Client: A leucine flanked by an aspartate and an arginine sits on a helix of my target, a bacterial flavodoxin. I have a 79-residue minibinder for that site.

Target sequence: MKNLILKSALLLAAGVFMSQATFAKSLTIYFSRADENYGVGYVKEGNTAKLAKIIAEKTGSDLHEISPVTAYPKQYKAATEVARTEKENNARPDYKTDLVSVDEYDTVYIGSPVWWGDMPMVMYTFLEKNSLDGKKIYPFVTHEGSGLSAIDLRLQSMFKNAKVGKALVMKGQLAQKANDEVKDEVDEWLKEIGK

Starting binder: MLDIEFDEEDRKTLRRIIAFAEQERGDKPFVRNQWKVFAQKVGLDGEDDEVLEAFVEAFLEFAASEGKDMTKYVNLDAD

This is the structural model for those sequences.
């Protein structure tokens, strides 16, 4: 009786140790909008999603999407107006994801398009519910000319004990190609951040 | 005092920091750990106190050359 209980406890402990040995992983988490995008027309997979998949493949990170509960309009101009209203109102749109927890990741690649000089408001909904404080954070953004803006600075301000590193900044039209040029830029960025 | 020069990519980064301060900080200064982050973004070792202080002075000089008084955003006595 005592020996059977001891064996069961030991198996549970071994299972826990094996789980912890795999928990030191990287996370790639992103929001991306498909449908009509600037300069590329209607696409089934958004610019940021294509870039996120390349990053996850090259880093071996777990890949998860932040999906808005309410879809943005399919037309680019309509989507930009909804995005502007959300930013003006400091909105926190609901999202869904298959990500269970951020706790097991010490490195996070976090991605979104640049909307009105910021991350889309749905990203703030996620970040307020899933603190990245104390982690290494590497932003990646797709944009149509605005560049990074203050996104890295806002992330660092939000997570005072995080290490927000150099962002990958890419034009959406290039990211959409997901070609050797894009893969080479990701490789160079990963080298610059010591990955 | 160390002589710090900023290249064009550094100057773009400094302008982003200036804009961030003006648009989002109101009167709240950046503390020492935030200045360390800013120094690292332009390739400087912000953990070296002499380098950090020289960076902040060079930043203030750059901002002034752009018509911006950023002295109220400096607080190296807090973390």
């Amino acid at each position: 009786m005592k020996n059977l209980i001891l064996k069961s406890a030991l198996l549970l402990a071994a299972g826990v140790f094996m789980s912890q040995a795999t928990f030191a992983k990287s996370l790639t988490i992103y929001f991306s909008r498909a449908d009509e995008n600037y300069g590329v027309g209607y696409v089934k997979e958004g610019n940021t999603a294509k870039l996120a998949k390349i990053i996850a493949e090259k880093t071996g990170s777990d890949l998860h999407e932040i999906s808005p509960v309410t879809a943005y309009p399919k037309q680019y101009k309509a989507a930009t107006e909804v995005a502007r209203t959300e930013k003006e109102n400091n909105a926190r749109p609901d999202y869904k994801t298959d990500l269970v927890s951020v706790d097991e990741y010490d490195t996070v690649y976090i991605g979104s398009p640049v909307w009105w000089g910021d991350m889309p408001m749905v990203m703030y909904t996620f970040l307020e519910k899933n603190s990245l404080d104390g982690k290494k954070i590497y932003p990646f953004v797709t944009h149509e000319g605005s560049g990074l803006s203050a996104i890295d600075l806002r992330l660092q301000s939000m997570f005072k004990n995080a290490k927000v590193g150099k962002a990958l900044v890419m034009k959406g039209q290039l990211a959409q190609k997901a070609n050797d040029e894009v893969k080479d830029e990701v490789d160079e960025w990963l080298k610059e951040i010591g990955k | 005092m160390l002589d710090i020069e900023f290249d064009e990519e550094d100057r773009k980064t400094l302008r982003r920091i200036i804009a961030f301060a003006e648009q989002e900080r109101g009167d709240k200064p950046f503390v020492r750990n935030q200045w360390k982050v800013f120094a690292q973004k332009v390739g400087l070792d912000g953990e070296d106190d002499e380098v950090l202080e020289a960076f902040v002075e060079a930043f203030l000089e750059f901002a002034a050359s752009e018509g911006k008084d950023m002295t109220k955003y400096v607080n190296l006595d807090a973390d």

Consultant: Every structure and binding outcome here is computed rather than measured. Your leucine is target Leu153, between Asp152 and Arg154, and the binder's first two helices lie against them. Each mutant is compared with the template, meaning the best design so far.

Client: What does F20Y do in the binder's first helix?

Consultant: It performs about the same in silico, so the template stays. Binder Phe20 rests against target Ala150, Leu153 and Arg154. Tyrosine keeps the ring and adds a hydroxyl, but this mutant cannot be placed reliably, so its contacts are unknown.

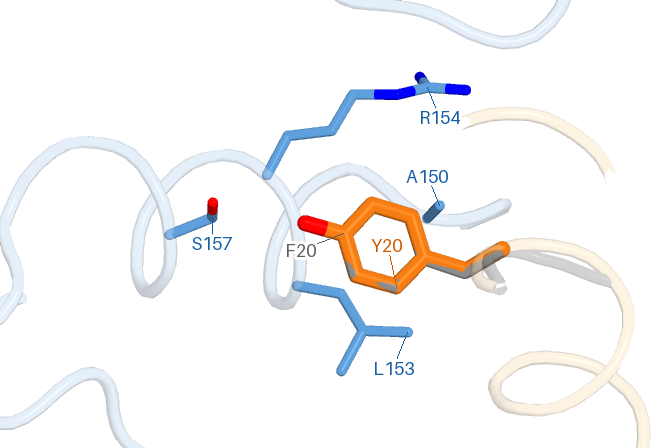
F20Y laid onto the template's pose, with the old side chain gray, the new one orange, and target Ala150, Leu153, Arg154 and Ser157 blue. Dashes in these pictures mark polar contacts in a single prediction; only those that persist from model to model count as bonds in the text.

Client: And Q40E, in the second helix?

Consultant: This mutant is predicted to bind more tightly and becomes the template. Binder Gln40 has no steady partner, whereas Glu40 forms a salt bridge with target Lys163, the likely source of the gain. The binder also shifts. Its Arg16 reaches target Leu153 as its Phe38 and Lys41 leave that residue, its Phe20 trades target Ala150 for Ser157, and its Arg25 hydrogen-bonds to the same serine.

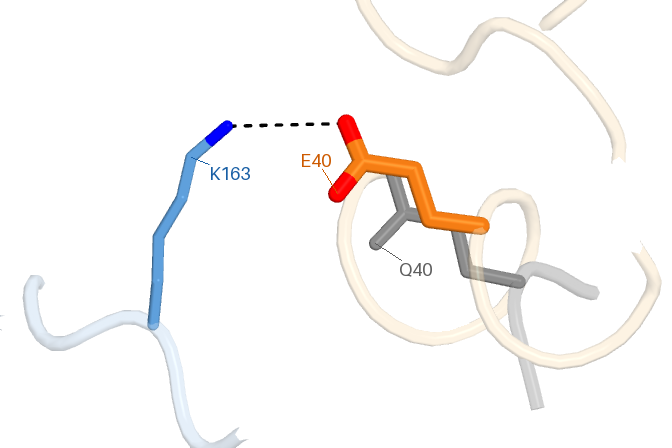
Q40E beside target Lys163.

Client: What about V31G, in the loop between those helices?

Consultant: It underperforms in silico. Binder Val31 leans on target Lys160, while glycine makes no lasting contact. The pose moves, undoing the contacts that binder Arg16, Phe20 and Arg25 gain with Q40E. Lost packing or a looser loop could be responsible.

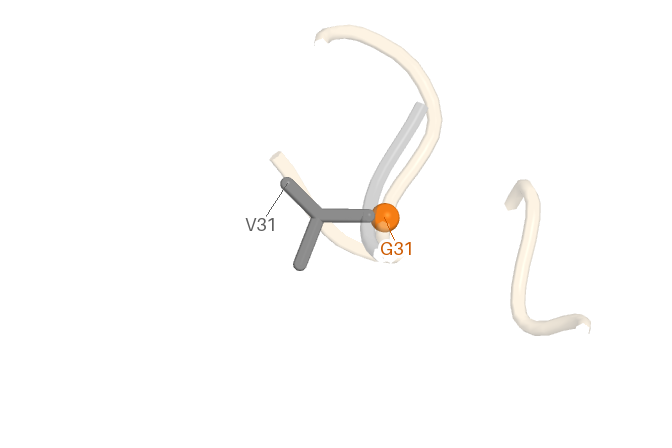
V31G, with the old binder laid onto the new pose.

Client: How does E24S fare in the first helix?

Consultant: Weaker binding is predicted. Binder Glu24 lies against target Arg154 and forms a salt bridge with it. The mutant has no dependable pose, but a short, neutral serine presumably cannot replace that pairing.

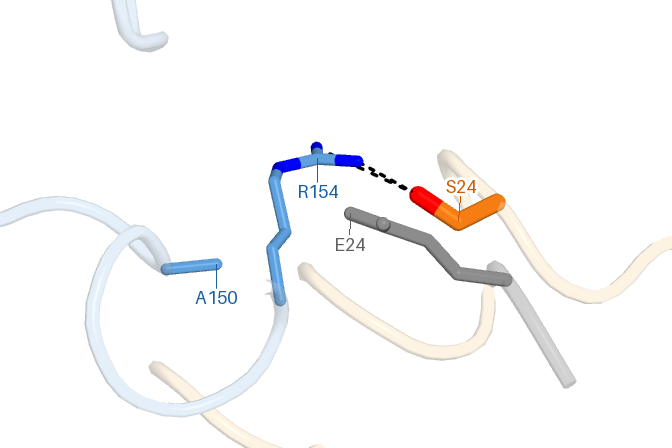
E24S with target Ala150 and Arg154.

Client: And N33E, in the second helix?

Consultant: The mutant underperforms the template in silico. Binder Asn33 hydrogen-bonds to the backbone of target Lys160 and Ala162 and touches Asn161. Glu33 holds none of these, and the binder shifts. Asparagine's amide can both donate and accept hydrogen bonds, whereas a carboxylate only accepts, which may suit this backbone less well.

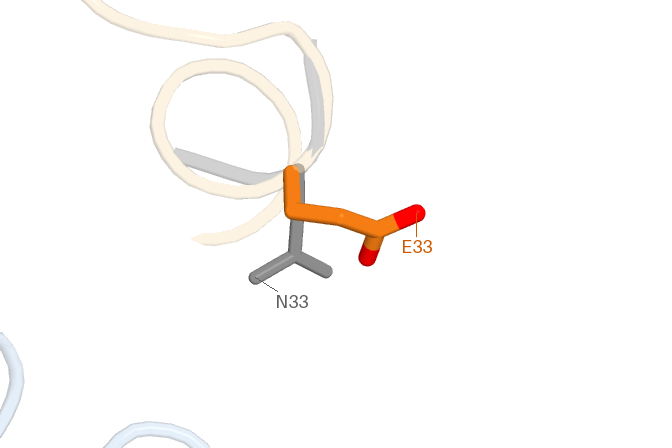
N33E, with the old binder overlaid on the new pose.

Client: What does N33G do there?

Consultant: It is predicted to bind far more weakly. No trustworthy pose emerges, but glycine has no side chain to bond with the target backbone, and it may also loosen the binder's helix.

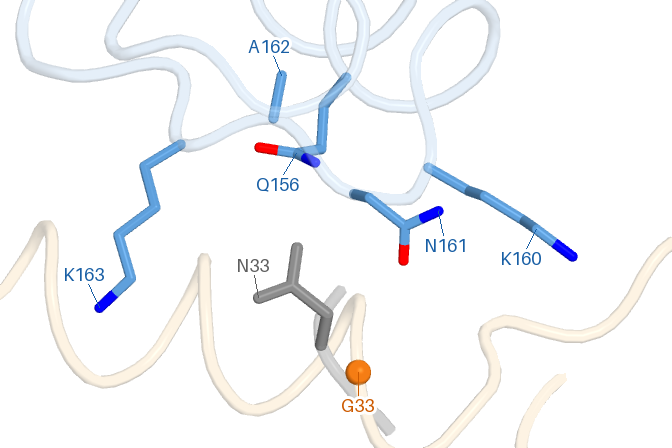
N33G laid onto the template's pose, near target Gln156 and Lys160 through Lys163.

Client: How about E40S?

Consultant: In silico, it underperforms. The swap removes the charge that pairs with target Lys163. Although the mutant's placement is uncertain, neutral serine and glutamine both trail glutamate here, suggesting that the charge matters.

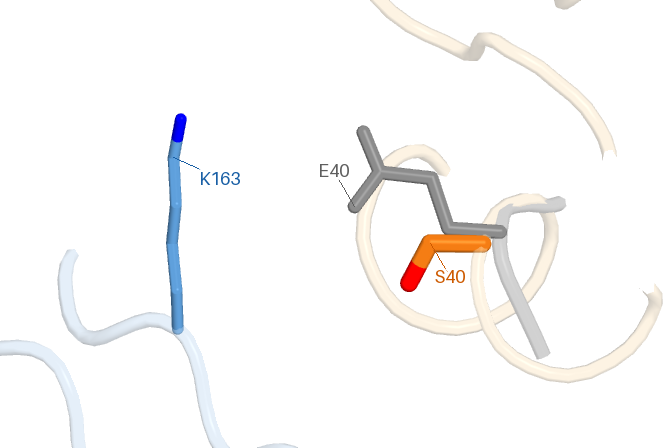
E40S beside target Lys163.

Client: What happens with F20I?

Consultant: Much weaker binding is expected. In the template, binder Phe20 lies across target Leu153, Arg154 and Ser157. Isoleucine is also hydrophobic, but probably cannot cover that surface as a flat ring does. Its own contacts are unresolved.

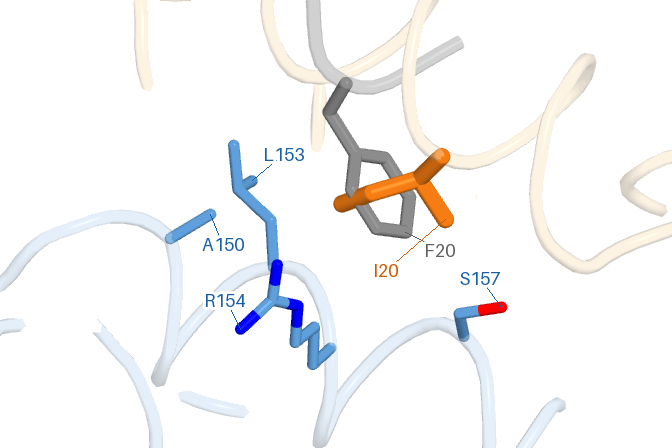
F20I among target Ala150, Leu153, Arg154 and Ser157.

Client: And N33L?

Consultant: This swap underperforms in silico. Leucine is close to asparagine in size, but its side chain cannot hydrogen-bond to the backbone of target Lys160 and Ala162. The pose is unsettled, yet all three replacements point to a need for the amide.

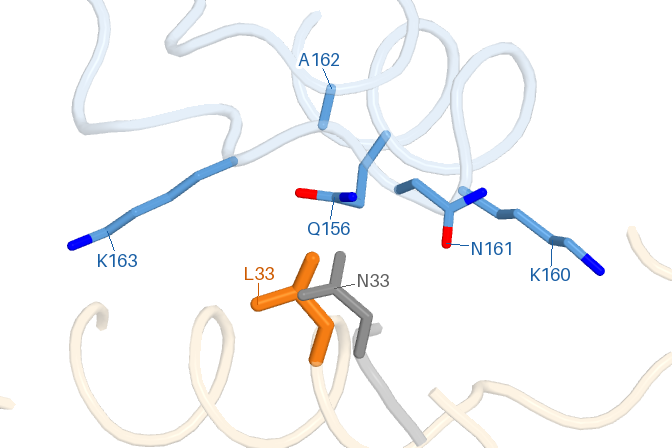
N33L near target Gln156 and Lys160 through Lys163.

Client: What about reversing a charge with E24R?

Consultant: The prediction is far weaker binding. The acidic partner of target Arg154 becomes another positive residue, so repulsion is plausible, though there is no reliable pose to show it.

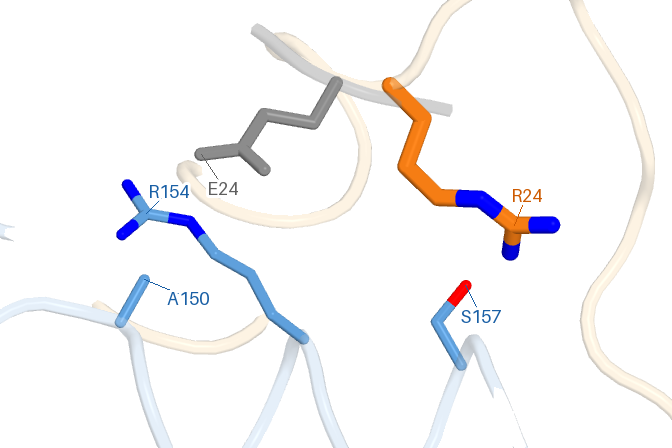
E24R laid onto the template's pose, with target Ala150, Arg154 and Ser157.

Client: How does F20W compare?

Consultant: It underperforms by a wide margin in silico. Tryptophan cannot be placed with confidence, and may be too bulky for the spot Phe20 fills over target Leu153, Arg154 and Ser157. Since tyrosine holds level in the starting design, a single six-membered ring seems the best fit.

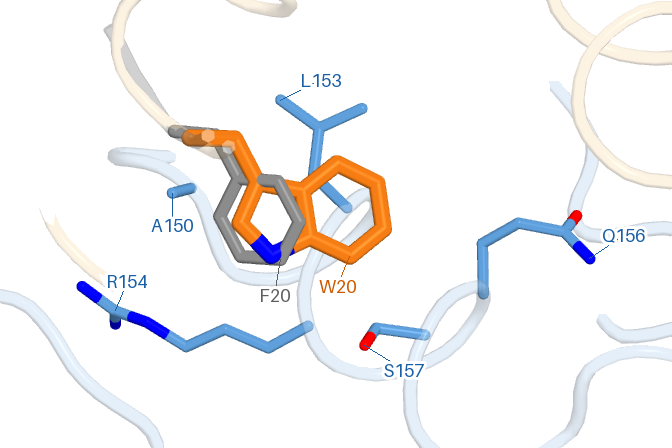
F20W laid onto the template's pose, with target Ala150, Leu153, Arg154, Gln156 and Ser157.

Client: And E24F?

Consultant: That mutant is modelled as binding more weakly. A ring could in principle stack on target Arg154, but cannot reproduce the salt bridge of binder Glu24. Where it actually sits is unclear.

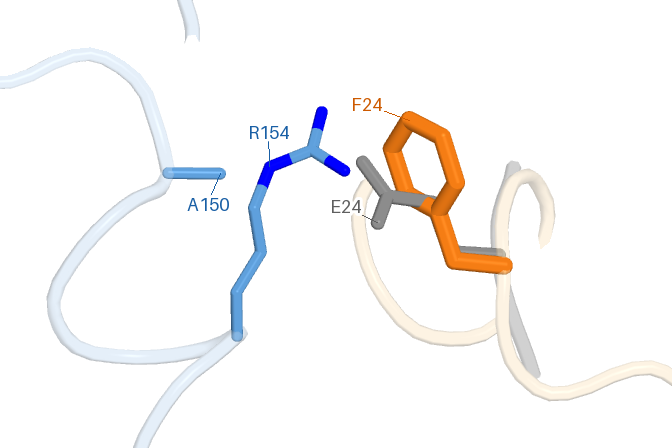
E24F beside target Ala150 and Arg154.

Client: What does E24I give?

Consultant: It underperforms heavily in silico, again without a clear pose. Every replacement for binder Glu24 removes the negative charge facing target Arg154, which is probably their shared problem. The contacts do not explain why isoleucine costs more than serine or phenylalanine.

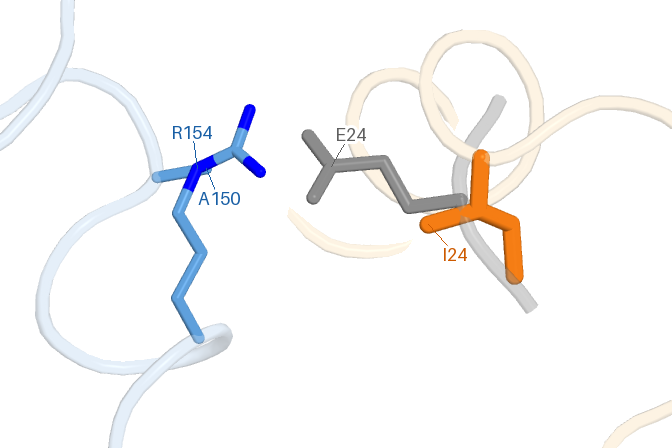
E24I near target Ala150 and Arg154.

Client: What about R25Q, in the loop after the first helix?

Consultant: It strongly outperforms in silico, so the template now carries Q40E+R25Q. Binder Arg25 hydrogen-bonds to target Ser157, which Gln25 only grazes. The pose shifts, and binder Gln34 loses its contacts with target Gln156 and Lys160. These losses do not explain the gain. Removing a positive charge near a site rich in lysine and arginine might help, but that is conjecture.

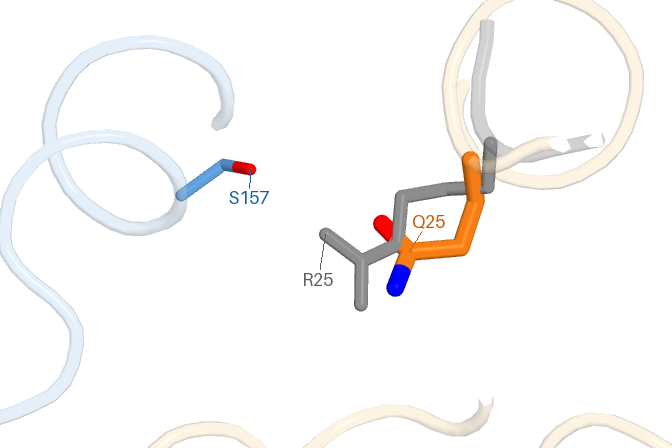
R25Q beside target Ser157, with the old binder laid onto the new pose.

Client: And K41W, in the second helix?

Consultant: It is predicted to bind far more tightly, and the swap is kept. Binder Lys41 forms a salt bridge with target Asp152. Trp41 gives that up, but settles against target Asp152, Leu153 and Val164 and hydrogen-bonds to the Val164 backbone. A broad ring with its own hydrogen-bond donor apparently outweighs the lost charge pair.

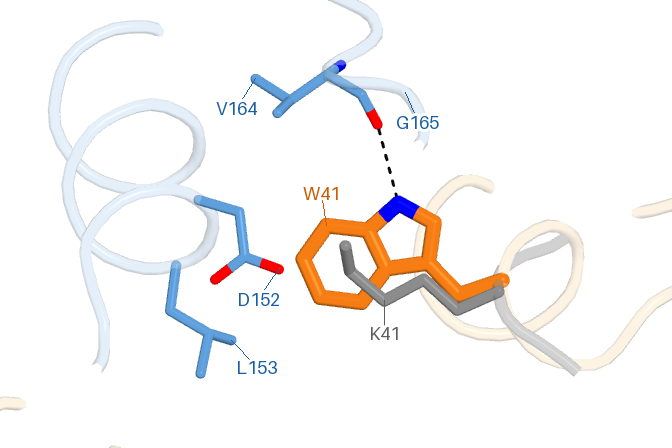
K41W with target Asp152, Leu153, Val164 and Gly165.

Client: Which design is best overall?

Consultant: Q40E+R25Q+K41W, which far outperforms the start in silico and has a confidently modelled interface.

Its sequence: MLDIEFDEEDRKTLRRIIAFAEQEQGDKPFVRNQWKVFAEWVGLDGEDDEVLEAFVEAFLEFAASEGKDMTKYVNLDAD

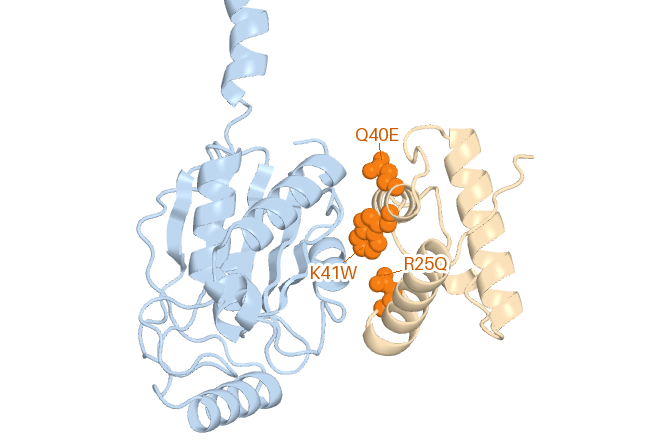
The final complex, with the target pale blue, the binder pale orange and the Q40E+R25Q+K41W side chains as orange spheres.

Client: So what does this target want from a binder?

Consultant: The predictions favor aromatic packing around target Leu153, supplied by binder Phe20, Phe38 and Trp41, with the tryptophan also bonding to the target backbone at Val164. Around that center they favor complementary charges: binder Glu24 for target Arg154, binder Glu40 and Glu47 for target Lys163, and binder Arg16 for target Asp152. Binder Arg16, Phe38 and Glu47 are never varied, so their roles rest on modelled contacts alone.

Along the target loop from Lys160 to Ala162, the preference is for a small amide at binder position 33, with Val31 packing alongside. Glutamine is favored over arginine at binder position 25. On the binder, the predictions argue against losing the acids at 24 or 40, replacing Asn33, putting glycine at 31, or exchanging the ring at 20 for isoleucine or tryptophan.